# A nanobody against a LytTR family regulator

The nanobody covers a patchwork of helix, strand and loop on a LytTR family transcriptional regulator from Bacillota, where charged side chains lie beside aromatic and aliphatic ones. The target sequence may represent a single domain.

Target: MSDCTIAAQVLEKREEPAEYLVDRMIRICRDQLMLPIRQTMERIDCHEICFMESRGHNVYIYTKNREIRIYQKLTDLVDLLPDYFHQCHKSYIVNLEYVVRLERTLLYMADGRMVPVSRTHQAETKEIYENYVNA

Starting nanobody: EVQLQESGGGLVQAGGSLRLSCAASGRTNSIVITGWFRQAPGKEREFVAEILWRSSYTYYADSVKGRFTISRDNAKNTVYLQMNSLKPEDTAVYYCAAIVIGPPDWDYWGQGTQVTVSS

Here is the predicted structure of the unmutated complex.
């Protein structure tokens, strides 16, 4: 059986007991991400995810077909995600499988969307993307 | 430049199977996504299936899901479309296409291969 990683806990402190919070923890197993969406846990294949964006206290996960909002810190997610994800900005994680072009300050995604690269991430993003393309 | 060449089309009876091939050449290391489109006479070209070049993750149009399988041979620069349980409605010219590093558009196309499904 493959290892499954329990990563960031979803901290929604409304009416839910502690045991319920454990059941709603974000998990990943073999590129399958388990996310608490509404009243259930949904499975999403990481290869569907184009990029993620942090806004306020939420992370927005953008796939080809959906926008999924979860209450989570982006930095807690980055350590869970497979190695084809890269955090290029304090507020953005991209899936390198969907990147078609890197400018100094922008990543261009295959669906036409653009993701900013922060100044502090520019050198690492360049290195990671170049290694990815040339591997 | 990337060049794409389809093969494997033909005439098949309803319920039958056919496998299409798309051979990629040129700057194939620039490919991000490849896929299949089809165009029936008098209709607009429609998406059929796509595959991420690196991971081989796949996506399908609803009309073919469960019947068609796109795959890639990692040792070859070739993408396949296995078409099972074929219906007369699947009759079309099938085109291979690619998105490459650069603009996020389907900019590279093959010449097409005819698939005809008889009842």
């Amino acid at each position: 059986m493959s290892d499954c990683t329990i990563a960031a806990q979803v901290l929604e402190k409304r009416e839910e007991p502690a045991e319920y919070l454990v059941d709603r923890m974000i998990r990943i197993c073999r590129d399958q991400l388990m996310l608490p969406i509404r009243q259930t846990m949904e499975r999403i294949d990481c290869h569907e995810i184009c990029f993620m964006e942090s806004r306020g206290h939420n992370v927005y996960i953008y796939t080809k077909n959906r926008e999924i909002r979860i209450y989570q810190k982006l930095t807690d997610l980055v350590d869970l995600l497979p190695d084809y994800f890269h955090q290029c900005h304090k507020s953005y994680i991209v899936n390198l499988e969907y990147v078609v072009r890197l400018e100094r300050t922008l990543l261009y995604m295959a669906d036409g969307r653009m993701v900013p690269v922060s100044r502090t991430h520019q050198a690492e993003t360049k290195e990671i993307y170049e290694n990815y393309v040339n591997a | 430049e990337v060049q794409l060449q389809e093969s494997g089309g033909g005439l098949v009876q309803a319920g039958g199977s056919l496998r299409l091939s798309c051979a990629a050449s040129g700057r194939t290391n620039s490919i991000v996504i490849t896929g299949w489109f089809r165009q029936a006479p008098g209709k607009e070209r429609e998406f059929v299936a796509e595959i991420l070049w690196r991971s081989s993750y796949t996506y399908y149009a609803d009309s073919v899901k469960g019947r068609f399988t796109i795959s890639r041979d990692n040792a070859k620069n070739t993408v396949y479309l296995q078409m099972n349980s074929l219906k007369p409605e699947d009759t079309a010219v099938y085109y291979c296409a690619a998105i490459v590093i650069g603009p996020p558009d389907w900019d590279y196309w093959g010449q097409g291969t005819q698939v005809t499904v008889s009842s």

Numbering runs sequentially along each chain and follows no antibody scheme. Every structure here, and every gain, loss or tie, is a computed estimate rather than a measurement.

At the outset, the binder's CDR2 lies across target Asp45, His47, Glu48, Lys64, Glu97 and Tyr98 and reaches the helix bearing Tyr132. CDR3 meets target Val100, Ala110, Gly112 and Val133. Each design is made from, and compared with, the working design, meaning the best so far.

## Design 1: T58A/V100T

Binder Thr58, in CDR2, has no steady target contact, while binder Val100, in CDR3, only grazes the target's own Val100. Following T58A/V100T, the target is predicted to be bound better, and this becomes the working design.

Ala58 and Thr100 are as peripheral as their predecessors, though binder Glu50 now packs against its salt-bridge partner, target Lys64. The contacts do not show which swap helps, or why.

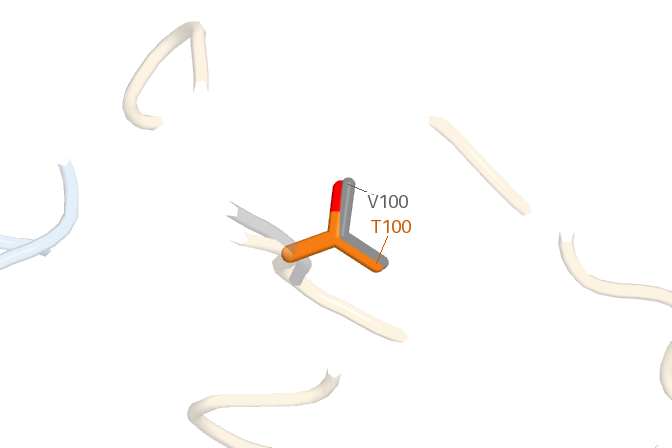
V100T, with no target residue near enough to draw; close-ups show the old side chain in gray, the new in orange and target residues in blue. Only one of the repeated predictions is pictured each time, with dashes for its possible hydrogen bonds; some don't hold up in repeat predictions, and the text doesn't count them.

## Design 2: G102Y

Gly102, in the binder's CDR3, forms a backbone-to-backbone hydrogen bond with target Val100. The takeaway for G102Y is that predicted binding deteriorates sharply, so Gly102 stays.

The variant cannot be placed confidently on the target. Plausibly, such close backbone pairing leaves no room for a ring, or needs a conformation that glycine adopts most easily.

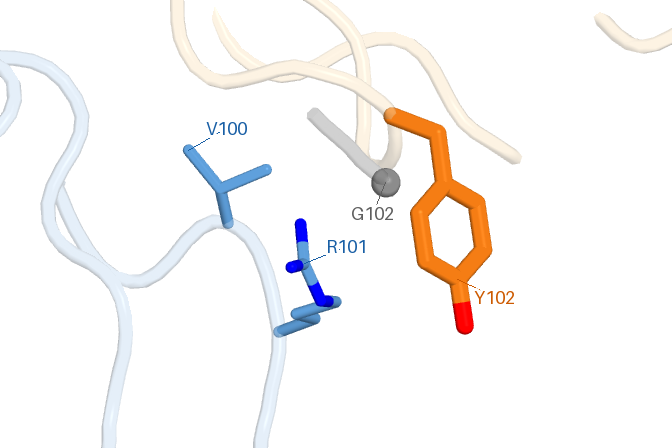
G102Y beside target Val100 and Arg101.

## Design 3: L52N

Binder Leu52, in CDR2, rests against target Glu97 and Tyr98. In the modelling, L52N appears to boost binding, and it joins the working design.

Asn52 hydrogen-bonds to the backbone of target Glu97. Nearby, binder Ser55 loses its bond to Glu97, and binder Tyr59 trades a bond to target Tyr98 for one to the Lys64 backbone. A compact amide probably suits this loop because it satisfies an exposed backbone group that leucine cannot.

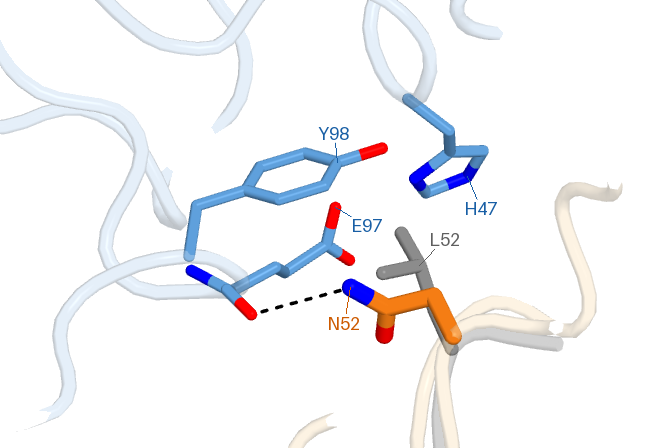
L52N among target His47, Glu97 and Tyr98.

## Design 4: Y57R

Tyr57, in the binder's CDR2, lies across target Asp45, His47 and Glu48 and hydrogen-bonds to Glu48. With Y57R, the target is expected to be bound far less well, and the swap is dropped.

Arg57 forms a salt bridge with Glu48 and still touches His47, but leaves Asp45. Binder Arg54 also stops packing on target Tyr132, and binder Tyr59 loses its Lys64 backbone bond. An exposed charge pair seems a poor substitute for a broad ring that may help seat the whole loop.

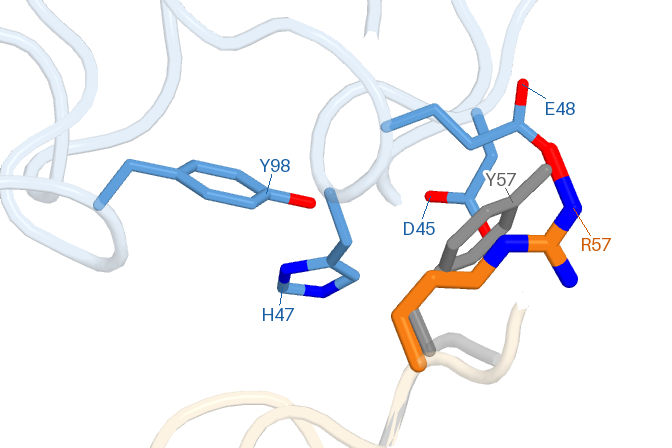
Y57R with target Asp45, His47, Glu48 and Tyr98.

## Design 5: G102F

This swap puts phenylalanine where binder Gly102 pairs with the target Val100 backbone. The computed verdict on G102F is that binding deteriorates, so glycine remains.

Phe102 merely brushes target Val100 and Arg101, without the backbone bond. Binder Ile101 leaves target Val133, and binder Tyr59 loses its bonds to the Glu48 and Lys64 backbones, although binder Ser55 gains packing on Glu97. The side chain may push CDR3 away and so disturb CDR2.

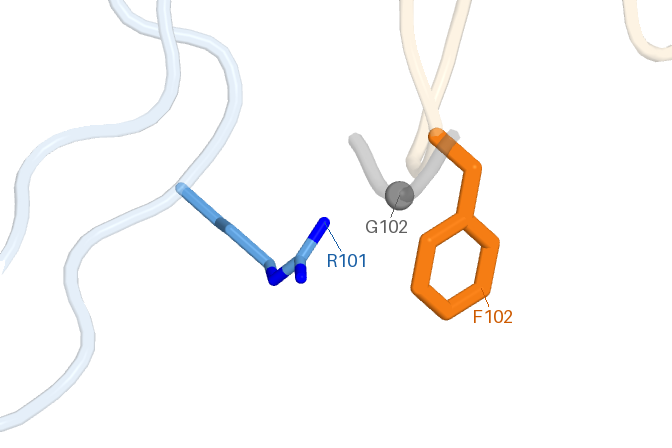
G102F near target Arg101, with the old binder laid onto the new pose.

## Design 6: I101V

Binder Ile101, in CDR3, packs against Val133 on a target helix. By prediction, I101V appears neutral, and the working design keeps isoleucine.

The shorter Val101 gives up that packing and only skims target Val100, which suggests the Val133 contact contributes little.

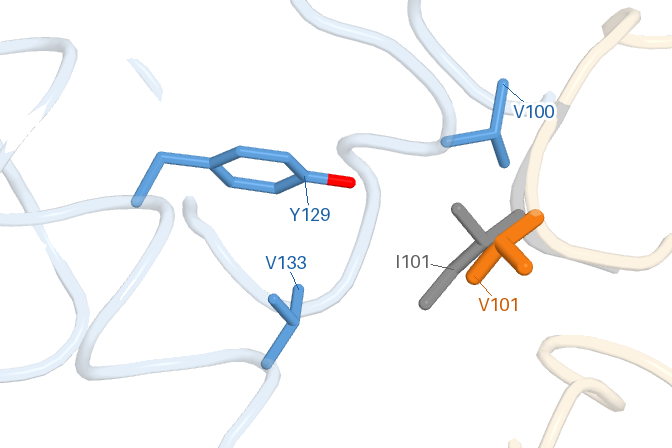
I101V with target Val100, Tyr129 and Val133.

## Design 7: P104Q

Pro104, in the binder's CDR3, sits on target Val100, Ala110 and Gly112. After P104Q, the target is predicted to be bound about as well as before, and the swap is not adopted.

Gln104 packs on target Tyr108 and Gly112 and hydrogen-bonds to the backbones of Met109, Gly112 and Arg113. Binder Gly102 adds a backbone bond to target Arg101. These gains may only repay the cost of stripping water from an amide and losing proline's rigidity and packing.

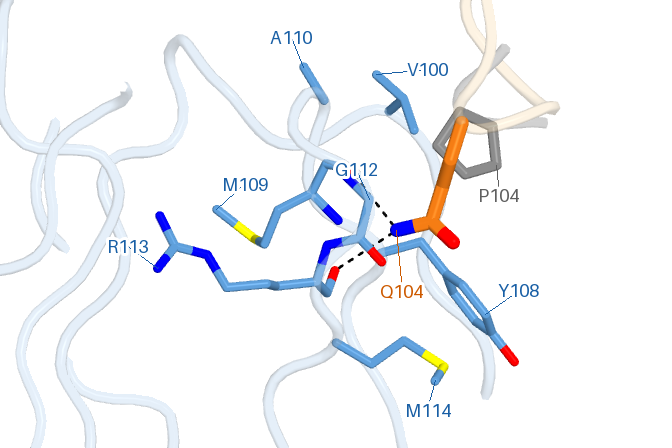
P104Q with target Val100, Tyr108, Met109, Ala110, Gly112 and Arg113.

## Design 8: I33V/I99V

Binder Ile33, in CDR1, leans on target Tyr98, while binder Ile99, in CDR3, has glancing contact with target Val100 and Ala110. For I33V/I99V, the upshot is that modelled binding deteriorates, so both isoleucines stay.

Val33 loses Tyr98 and just grazes Ala110. Val99 packs on Ala110, but binder Pro104 comes off both Ala110 and Val100. Trimming the pair may loosen the nonpolar packing, though neither swap can be blamed alone.

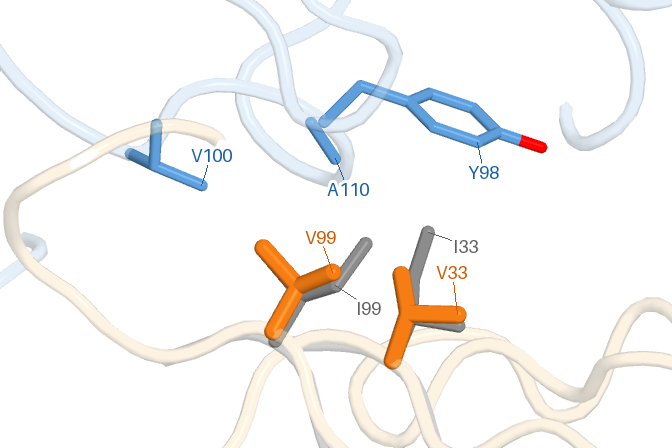
I33V/I99V near target Tyr98, Val100 and Ala110.

## Design 9: R54V/Y59E

In the binder's CDR2, Arg54 packs on target Tyr132 and hydrogen-bonds to its backbone. Binder Tyr59 bonds to the backbones of target Glu48 and Lys64 and packs on Lys64 and Asn65. Computationally, R54V/Y59E appears to compromise binding severely, and it is set aside.

No reliable pose emerges. Valine cannot make arginine's side-chain hydrogen bond, and glutamate would bring negative charge near target Glu48; either or both could be responsible.

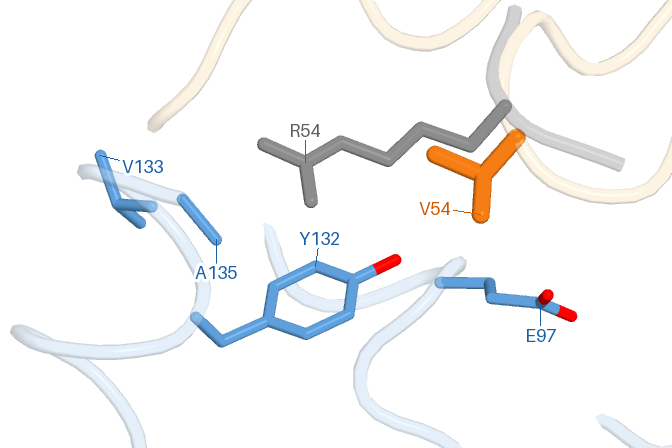
R54V near target Glu97, Tyr132, Val133 and Ala135, with the variant laid onto the earlier design's pose.

## Design 10: T100V

Binder Thr100 makes only faint contact with target Val100, and this swap restores the starting residue. Following T100V, the target is expected to be bound about equally well, so Thr100 stays.

Valine is just as marginal, and the hydroxyl seems unimportant. That hints at T58A as the source of the gain in Design 1, although it is never tested alone.

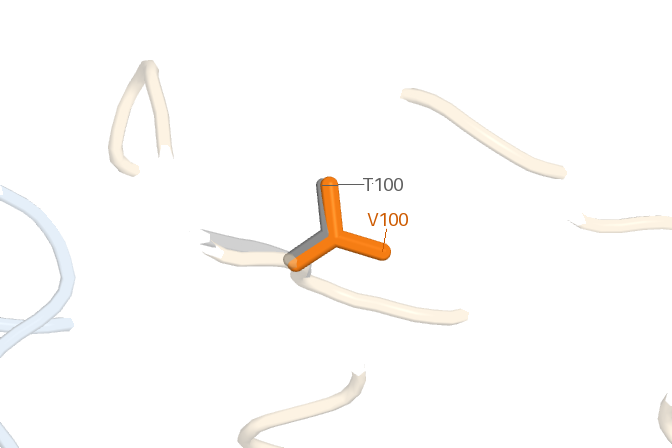
T100V, with no target residue close enough to draw.

## Design 11: G102S

Serine now replaces binder Gly102, the backbone partner of target Val100. The takeaway for G102S is that predicted binding falls steeply, and glycine is retained.

Ser102 lacks the backbone bond and hardly reaches target Val100 and Arg101. Binder Ile101 loses target Val133, and binder Pro104 loses Ala110. Since small serine fares no better than the aromatics, the position probably needs glycine's flexibility or its lack of any side chain.

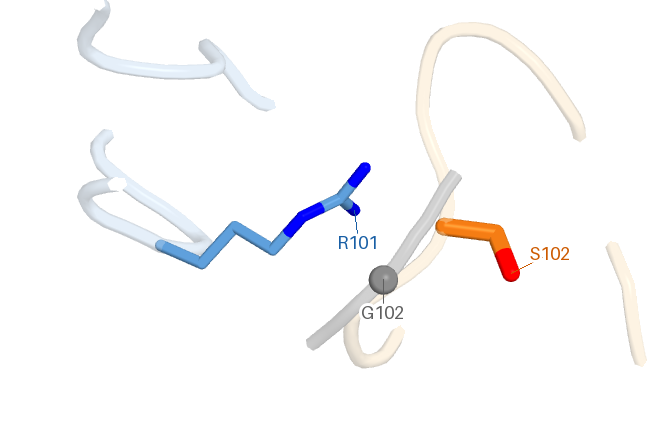
G102S near target Arg101, with the old binder laid onto the new pose.

## Design 12: R54I

Here binder Arg54, which packs on target Tyr132 and bonds to its backbone, changes alone. In the modelling, R54I appears to compromise binding badly, so arginine stays.

Ile54 packs on target Glu97 and Tyr132 but forms no hydrogen bond. Packing alone seems insufficient near this helix end, where exposed carbonyls suit a long, positively charged donor. Design 9 is consistent with that reading.

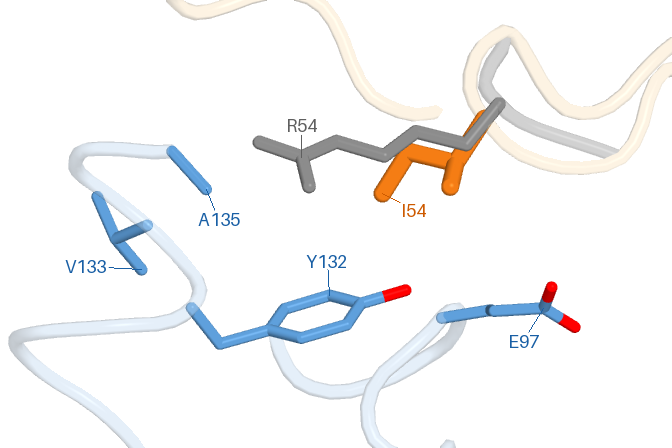
R54I with target Glu97, Tyr132, Val133 and Ala135.

## Design 13: N52F

Binder Asn52 hydrogen-bonds to the backbone of target Glu97. With N52F, the target is predicted to be bound far worse, and the swap is discarded.

Phe52 packs on Glu97 and Tyr98 as leucine did, and the earlier bonds return, from binder Ser55 to Glu97 and binder Tyr59 to Tyr98. Lost are Tyr59's bond to target Lys64, binder Glu50's packing on Lys64 and Ser55's packing on target His47. Nonpolar bulk here apparently forfeits the backbone bond and shifts neighboring contacts.

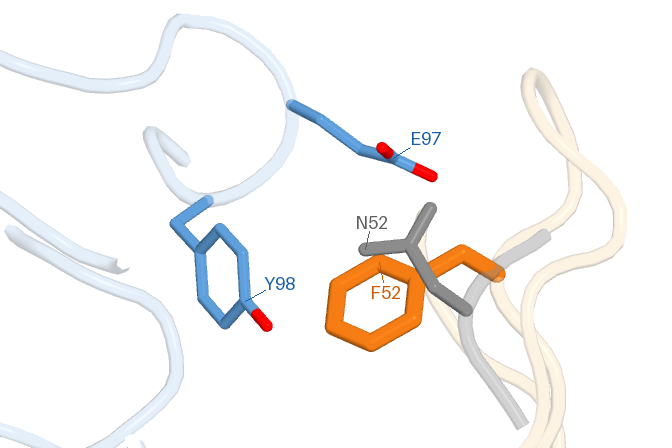
N52F against target Glu97 and Tyr98.

## Design 14: N52H/Y57I

Binder Asn52 holds the target Glu97 backbone, while binder Tyr57 covers target Asp45, His47 and Glu48. The computed result for N52H/Y57I is that binding deteriorates greatly, so neither swap is kept.

His52 only packs on Tyr98, and Ile57 only on Glu48. Binder Tyr59 loses its bonds to the Glu48 and Lys64 backbones and binder Glu50 its Lys64 packing, while binder Ile101 gains target Val100. The loss of CDR2 hydrogen bonds is a likely cause, but the swaps' shares cannot be separated.

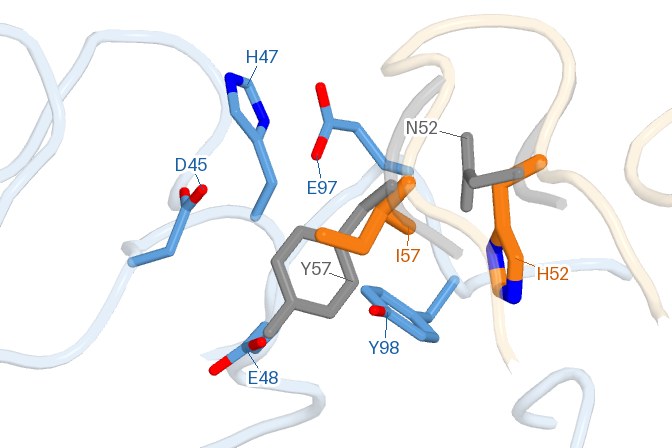
N52H/Y57I with target Asp45, His47, Glu48, Glu97 and Tyr98.

## Design 15: D105G

Asp105, in the binder's CDR3, has no lasting contact with the target. By prediction, D105G appears to boost binding, and it enters the working design.

Gly105 forms a backbone-to-backbone hydrogen bond with target Ala110. Binder Ile99 settles on Ala110 as binder Pro104 leaves it, binder Ile101 moves from target Val133 to Val100, and binder Val32 comes off Val100. Removing the side chain probably lets the loop approach closely enough to pair backbones.

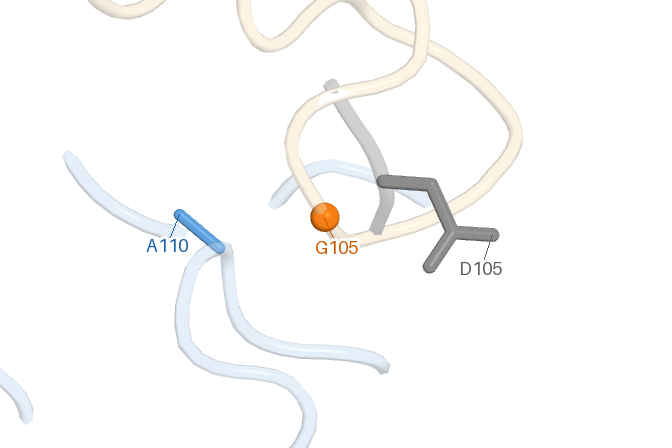
D105G beside target Ala110.

## The final design

The best design overall carries L52N/T58A/V100T/D105G. It is predicted to bind far better than the starting nanobody, with a confidently modelled interface.

Final nanobody: EVQLQESGGGLVQAGGSLRLSCAASGRTNSIVITGWFRQAPGKEREFVAEINWRSSYAYYADSVKGRFTISRDNAKNTVYLQMNSLKPEDTAVYYCAAITIGPPGWDYWGQGTQVTVSS

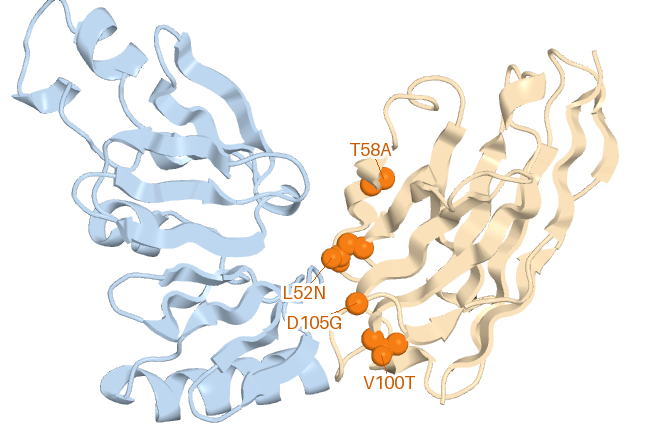
The whole final complex, with the target pale blue, the binder pale orange and side chains that differ from the start as orange spheres.

## What this target wants

The predictions favor a binder that hydrogen-bonds to the target's exposed backbone. In CDR3, that means glycine at 102 and 105, pairing with target Val100 and Ala110. In CDR2, it means compact, polar Asn52 at target Glu97, the long donor Arg54 at Tyr132, and the Tyr57 ring across Asp45, His47 and Glu48.

Binder Phe47, Glu50 and Tyr59 surround target Lys64 in the final model, though none is varied alone. Binder Ile33 and Ile99, on target Tyr98 and Ala110, are best not shortened together. Binder positions 100, 101 and 104 tolerate the alternatives tried.

The predictions argue against a side chain at binder position 102, nonpolar bulk at 52, a branched aliphatic residue at 54, and trading the ring at 57 for a salt bridge.